# Designing a minibinder for the MD-2-related lipid-recognition domain-containing protein of Ciona intestinalis

Target sequence: MKIFFILLLVINPIYTRSPMPKSLVVVDCEPRSRLSISVSPDPLVYKKPFEITVKAWAIFKYKEAWGKFDIWWGKGPGNTTRLFSGQGSLCGKTGYKCNGRIGAFLFINQKEVATQIPFPGFYNASFSVYSNNGRRLLCGRLQVPVIEKP

Starting minibinder: MTLKELFANWRIDPWAEKDAVKIFRLNPPSIEIALRMAEGAVKYGLPEMAETTLEVYLRVNGPDNKEAKEALKKVRELVKAKQ

Here is the predicted structure of the unmutated complex.
């Protein structure tokens, strides 16, 4: 009898209404990495440049690191559709070897041109990074509003 | 390290047709935006994403648009060449 399968389908929460965040929200799901992400302007403005700063620290040595992300878009947080996903190595030129030490792992300070953001609205993003032995180096979930005009 | 350098060798999966349809219905792009999305996708090595974008644009937003049809023809050659 597959009653347990049906019950699992029913118990998932349904988001009927959620407040739209007014600025970037970052959830650090691997707090040992001390993930820090900020943007300027905040919120992001459609078709305008922005600066992004990302910092994270490695708490163990690793040979290779593999990252994955997913991005969704919608008019609000409760009704989003998958936009992009990707995965790859954070190490080396060809994505196979990187001998990381404890300490500074990720430091990005970069100006971007927002013409690559296809729509104003609300973006959800999730990302994680794992070492070659499956230990988690990084985990973040973002809520990213993109407005048409400040 | 820049974001471009970080993602230089990453595999980016093209969006599914059903997702593109939903998005283009919720926020219909102009032809100029659709072409820019396709052009950007090609620039970053994602001709399959450009193909889906233009196919969905033609199906949902501008079925007789000649500029999109010509762009789609070119993108399909790039997809074939990448195989």
């Amino acid at each position: 009898m597959k009653i347990f399968f049906i019950l699992l389908l029913v118990i998932n929460p349904i988001y009927t209404r959620s407040p739209m965040p007014k600025s970037l929200v970052v959830v650090d799901c691997e707090p040992r990495s001390r993930l820090s992400i900020s943007v300027s302007p905040d919120p992001l403005v459609y078709k305008k440049p922005f600066e992004i700063t990302v910092k994270a620290w490695a708490i163990f040595k690793y040979k290779e690191a593999w990252g994955k992300f997913d991005i969704w878009w919608g008019k609000g947080p409760g009704n989003t559709t998958r936009l992009f996903s990707g995965q790859g190595s954070l190490c080396g030129k060809t994505g196979y070897k990187c001998n990381g030490r404890i300490g500074a792992f990720l430091f990005i300070n970069q100006k971007e041109v927002a013409t690559q953001i296809p729509f104003p609205g609300f973006y959800n993003a999730s990302f994680s990074v794992y070492s070659n032995n499956g230990r988690r180096l990084l985990c973040g979930r973002l809520q990213v509003p993109v407005i048409e005009k400040p | 390290m820049t974001l471009k350098e970080l993602f230089a060798n990453w595999r980016i999966d093209p969006w599914a047709e059903k997702d593109a349809v939903k998005i283009f219905r919720l926020n219909p792009p102009s032809i100029e935006i659709a072409l820019r999305m396709a052009e950007g996708a090609v620039k970053y090595g994602l001709p399959e994403m450009a193909e889906t974008t233009l196919e969905v644009y033609l199906r949902v937003n501008g079925p007789d648009n000649k500029e999109a049809k010509e762009a789609l023809k070119k993108v399909r050659e790039l997809v074939k060449a990448k195989q």

All structures and binding outcomes described here are computational predictions, not measurements.

## 1. W to F at position 10 and D to E at position 13

Where W to F at position 10 and D to E at position 13 were made, the binder's predicted affinity was roughly preserved. Binder W10, in a loop, lay against target G67, F69 and the stretch from G86 to L90, and hydrogen-bonded to the backbone of S89. Phenylalanine gave up G86 and S89, including that bond, but still covered the rest of the patch.

Binder E13 kept the aspartate's hydrogen bonds to target S85 and added some packing there, while binder R36 reached target T115. Gains and losses may have cancelled, and the starting design remained the current lead.

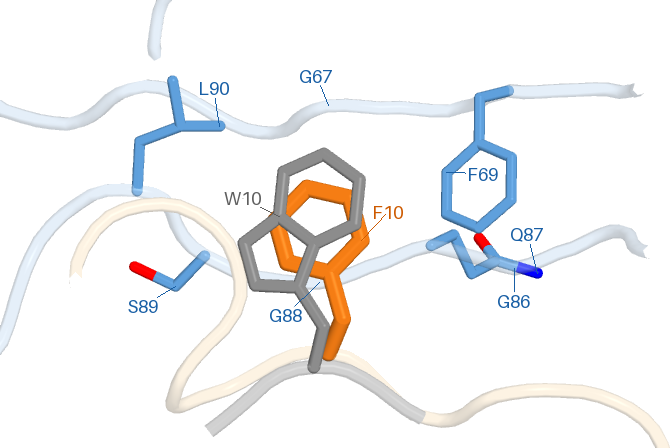
W to F at binder position 10 beside target G67, F69 and G86 to L90, with the old side chain gray, the new one orange and target residues blue. The close-ups each come from a single predicted structure, whose polar contacts are dashed; the discussion ignores those that don't recur across predictions.

## 2. R to H at position 11 and L to V at position 26

Following R to H at position 11 and L to V at position 26, the complex was predicted to be less stable. Binder position 11 bonded to target Q87 backbone to backbone, and histidine did so just as arginine had. The clearer change was in the binder's second helix, where L26 had rested on target W73 and K75 and bonded to K75 through its backbone. Valine made no lasting contact.

Binder N27 also left target F119, and binder R36 came near the like charge of target K47, although binder Y44 gained target Q116. Valine is shorter and less comfortable in a helix, which makes it the likelier culprit. Neither mutation was kept.

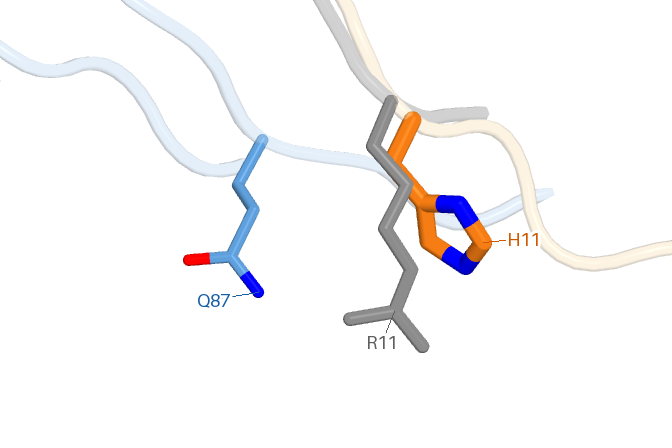
R to H at binder position 11, with target Q87.

## 3. W to F at position 10 and M to L at position 49

The binder was changed by W to F at position 10 and M to L at position 49, with essentially no net effect on predicted binding. Binder F10 behaved as before, and in the fourth helix leucine took over methionine's contact with target F84.

Around them, binder A8, N9 and D13 gained packing with target T94, S89 and S85, respectively, while binder W15, D19 and L26 lost it with target L83, T81 and W73. This looked like an even trade, and the current lead stood.

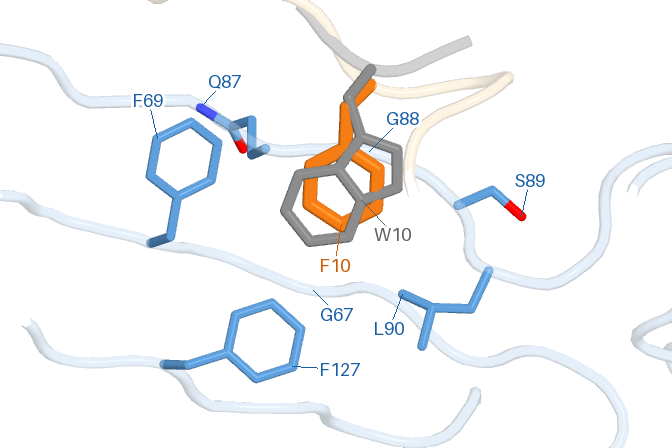
W to F at binder position 10, with target residues including F69, Q87, L90 and F127.

## 4. A to K at position 41

Against the current lead, A to K at position 41 was predicted to make a far poorer binder. A41, in the binder's third helix, had no persistent contact with the target, and the variant could not be placed reliably, so contacts offered no explanation. Alanines often sit where helices approach closely, and a long, charged lysine may have disturbed the binder's own fold. It was discarded.

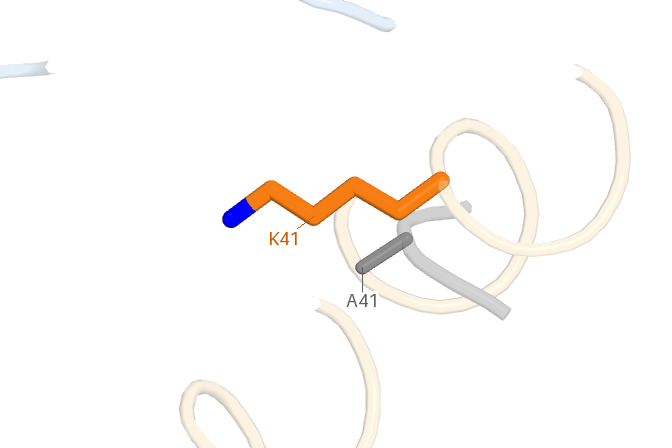
A to K at binder position 41, with no target residue near enough to be drawn.

## 5. I to V at position 12 and F to A at position 24

With I to V at position 12 and F to A at position 24, predicted affinity fell steeply. Binder I12 had leaned on target F69, and binder F24 on target F119. The variant had no dependable binding mode.

Both mutations removed hydrophobic surface facing an aromatic ring, a methyl group in one case and a whole ring in the other. The larger deletion was the natural suspect, but the step could not separate them, and both were dropped.

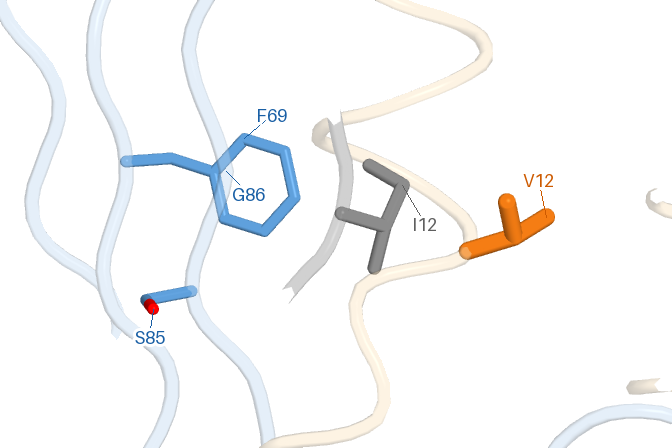
I to V at binder position 12, with the variant laid onto the earlier design's pose beside target F69, S85 and G86.

## 6. K to F at position 22 and L to E at position 26

After K to F at position 22 and L to E at position 26, the modelled complex was less stable. Binder F22 still touched target T81 but could not reproduce the lysine's hydrogen bond, and binder D19 lost its contact with that threonine. Binder E26 retained the backbone bond to target K75 but not the leucine's packing against W73 and K75.

A glutamate near a lysine might seem attractive, yet no salt bridge appeared. Together with step 2, this suggested that position 26 benefits from leucine's nonpolar reach, though each test included another mutation. The current lead was unchanged.

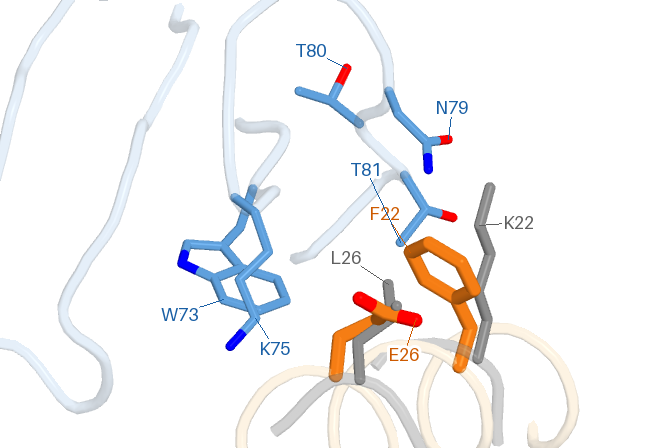
L to E at binder position 26 and K to F at position 22, with target W73, K75 and N79 to T81.

## 7. M to F at position 49

The binder received M to F at position 49, and what followed was an enhancement of predicted binding. The partner was still target F84, but the binder shifted on the target. Binder D13 gained packing with target S85, and binder Y44 a hydrogen bond to target Q116. In exchange, binder L3 lost target I108 and its backbone bond to Q110, and binder L26 lost target W73.

As the only mutation, F49 earned the credit. A rigid aromatic ring probably complemented target F84 better than methionine, or the leucine of step 3, although the shift may also have contributed. This design became the current lead.

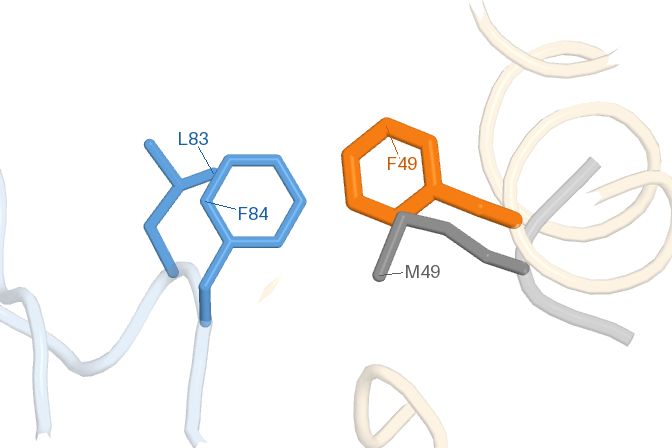
M to F at binder position 49, with target L83 and F84.

## 8. W to H at position 10

Relative to the current lead, W to H at position 10 was predicted to leave a much weaker binder. No trustworthy arrangement of the complex emerged to replace the tryptophan's broad contact with the target.

Histidine keeps a ring and can donate a hydrogen bond, but it is smaller and considerably more polar. Since phenylalanine had been tolerated without that bond, the patch around target F69 and L90 seemed chiefly to need a hydrophobic face. Histidine was not retained.

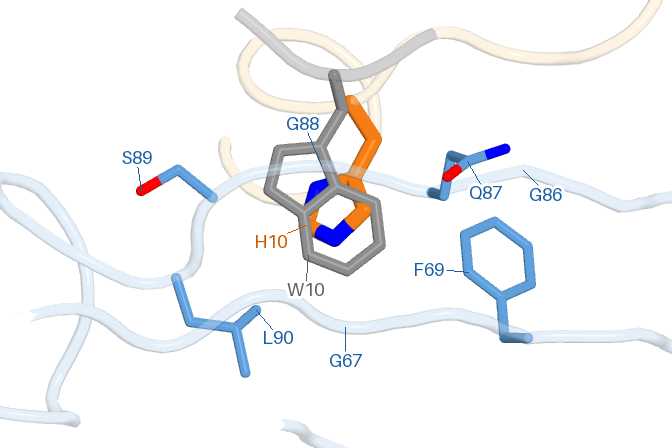
W to H at binder position 10, with target G67, F69 and G86 to L90.

## 9. A to S at position 8 and W to F at position 10

Where A to S at position 8 and W to F at position 10 were made, predicted affinity climbed. Binder A8 had made no consistent contact, and serine only grazed target G92. Binder F10 again settled on target G67, F69, Q87, G88 and L90, and binder L26 recovered target W73.

These modest changes did not fully explain the gain. F10 had appeared in neutral steps before, but with other partners and without F49, so the credit could not simply go to serine. Both mutations entered the current lead.

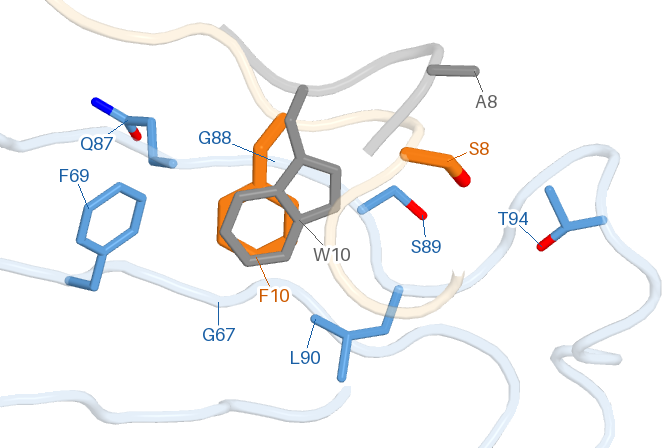
W to F at binder position 10 and A to S at position 8, with target residues including F69, L90 and T94.

## 10. D to E at position 13, D to N at position 19 and I to L at position 23

Following D to E at position 13, D to N at position 19 and I to L at position 23, the complex was predicted to be far less stable. Binder E13 kept its packing and backbone bond with target S85 but lost the other hydrogen bond. Binder N19 only brushed target T81 and R82, where aspartate had rested on T81. Binder L23 held target W73, L83 and F119 but let go of T81.

Binder L26 also lost target W73, and new contacts from binder Y44 to target E112 and Q116 did not compensate. The mutations looked conservative, but together they appeared to loosen the second helix. The set was rejected.

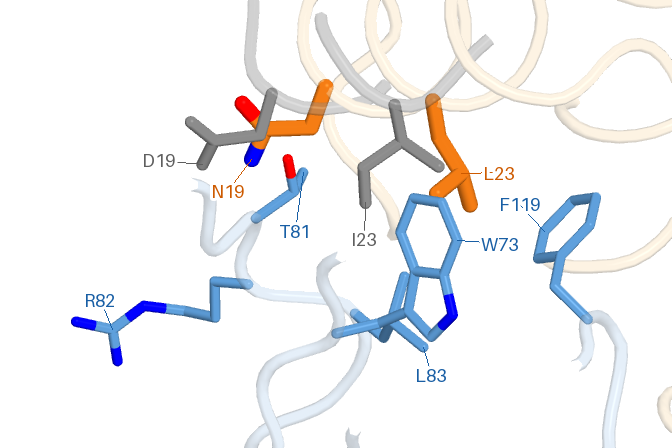
I to L at binder position 23 and D to N at position 19, with target W73, T81 to L83 and F119.

## 11. A to K at position 41

The current lead, now carrying S8, F10 and F49, was changed by A to K at position 41, and predicted binding was severely impaired. As in step 4, the variant found no reliable placement on the target. The same result in two backgrounds strengthened the inference that this position has little room for a long, charged side chain. Alanine stayed.

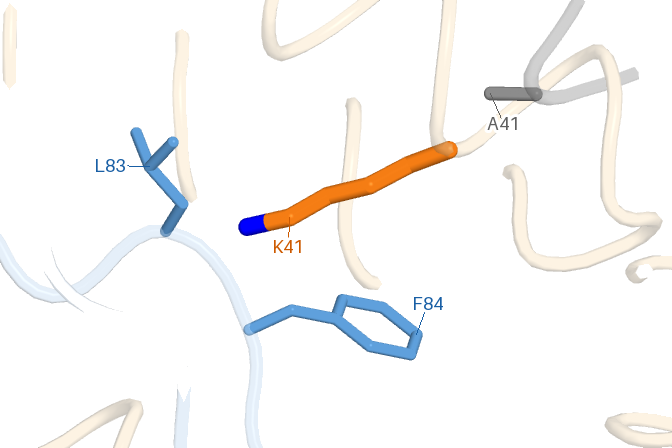
A to K at binder position 41, with target L83 and F84.

## 12. D to E at position 13, N to Y at position 27 and Y to N at position 44

Against the current lead, D to E at position 13, N to Y at position 27 and Y to N at position 44 were predicted to give a better binder. In the loop after the second helix, binder Y27 kept the asparagine's contacts with target W73 and F119 and extended to P120. Aromatic and proline rings make good partners for tyrosine, so this was a plausible source of the gain, though it was not isolated.

Binder E13 again held target S85 by packing and the backbone bond. Binder N44 gave up the tyrosine's faint contact with target Q116, and binder N9 gained packing with target S89. All three mutations were carried forward.

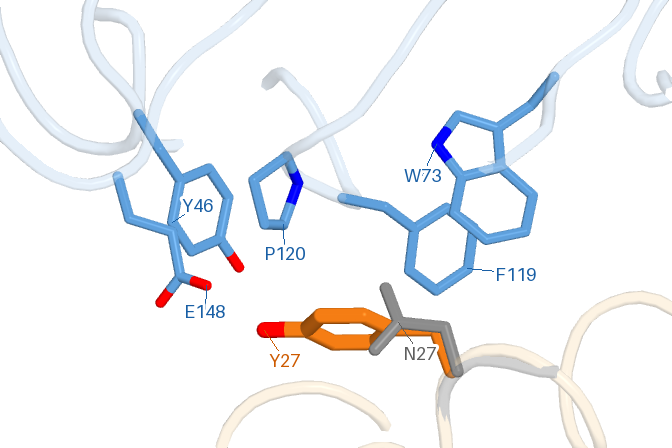
N to Y at binder position 27, with target Y46, W73, F119, P120 and E148.

## 13. D to N at position 19

With D to N at position 19 alone, predicted affinity dropped sharply. Binder D19 had rested on target T81, and the variant could not be positioned with any certainty.

That contact hardly explained so large an effect, since asparagine is nearly the same size. The negative charge may have mattered, perhaps by steadying the binder's second helix or by complementing target R82, though no salt bridge was seen. Aspartate was retained.

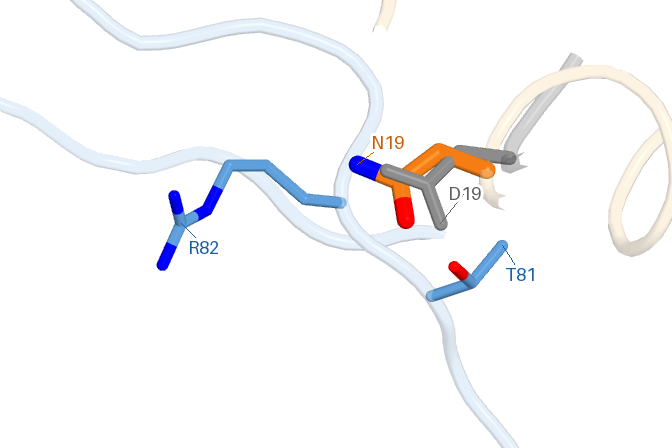
D to N at binder position 19, with target T81 and R82.

## 14. N to K at position 9 and W to Y at position 15

After N to K at position 9 and W to Y at position 15, the modelled complex was much less stable. In the current lead, binder N9 nestled against target S89 and K93 and hydrogen-bonded to the backbone of G92 and T94. Lysine replaced all this with a contact to L90. A short amide can both donate and accept hydrogen bonds, which probably suited this target loop better.

Binder Y15 stayed on target L83, exchanging the tryptophan's bond to the R82 backbone for a backbone bond with L83. Binder I12 gained target F84, but binder L6, E13 and F49 lost packing with target L106, S85 and F84, respectively. Either mutation could have contributed, and neither was kept.

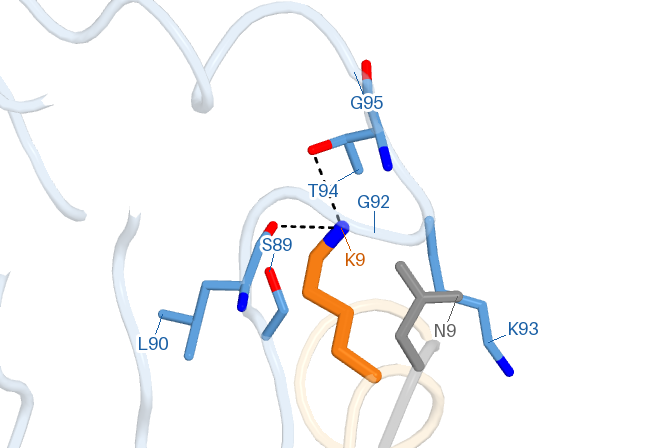
N to K at binder position 9, with target S89, L90 and G92 to G95.

## 15. I to L at position 23

The binder was changed by I to L at position 23 alone, and the predicted impairment was large. Binder I23 touched target W73, T81, L83 and F119 at once. Leucine lost L83 here, whereas in step 10 it had lost T81. Binder L6, D19 and F24 also parted from target L106, T81 and F119, respectively, while binder Y27 gained target K75.

The two side chains have the same volume, so the branching point seemed to matter: in neither model did leucine span the whole site. The current lead kept isoleucine.

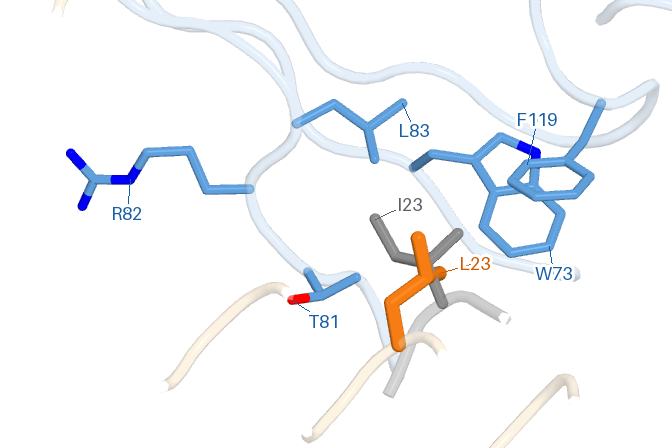
I to L at binder position 23, with target W73, T81 to L83 and F119.

## 16. A to L at position 20

Compared with the current lead, A to L at position 20 was predicted to leave a far poorer binder. Binder A20 made no regular target contact, and the variant had no convincing binding mode, so the cause remained uncertain. Extra bulk may have crowded the binder's interior and displaced the second helix, which carries D19, I23 and F24. The mutation was discarded.

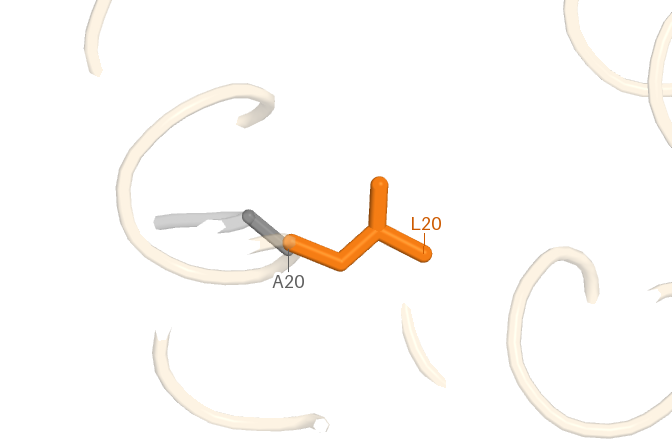
A to L at binder position 20, with no target residue near enough to be drawn.

## The final design and what this target wants

The best design came from step 12. It carried S8, F10, E13, Y27, N44 and F49, had a confidently modelled interface, and was predicted to bind far better than the starting design.

Final minibinder: MTLKELFSNFRIEPWAEKDAVKIFRLYPPSIEIALRMAEGAVKNGLPEFAETTLEVYLRVNGPDNKEAKEALKKVRELVKAKQ

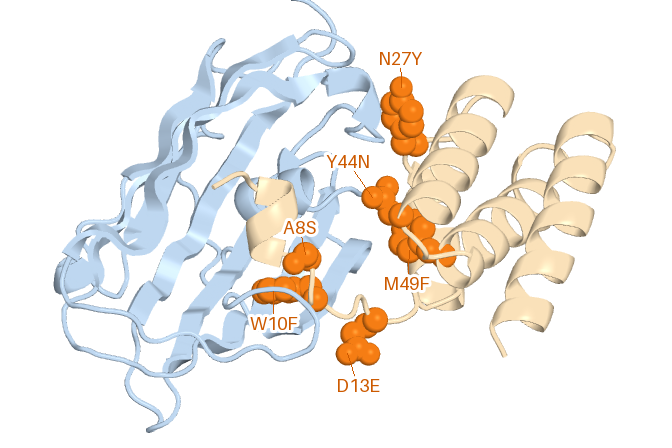
The whole final complex, with the target pale blue, the binder pale orange and side chains that differ from the start as orange spheres.

The predictions favored a binder loop running along target S85 to T94, held by backbone bonds from binder positions 11 and 13, with either D or E at 13. Within that loop, they favored asparagine at 9 for the target's backbone, a hydrophobic aromatic at 10 for target F69 and L90, and isoleucine at 12 beside F69. Binder W15 covered target L83, and L3 and L6 added contacts from the first helix.

Around target W73, L83, F119 and P120, the preferred binder residues were I23, F24, L26 and Y27, with D19 beside target T81 and F49 against target F84. Support was clearest for D19, I23 and F49, each tested by a single mutation. The predictions argued against histidine at 10, against shrinking or charging the hydrophobic contacts, and against treating D to N at 19 or I to L at 23 as harmless. They also favored keeping binder positions 20 and 41 small, even though neither alanine held the target directly.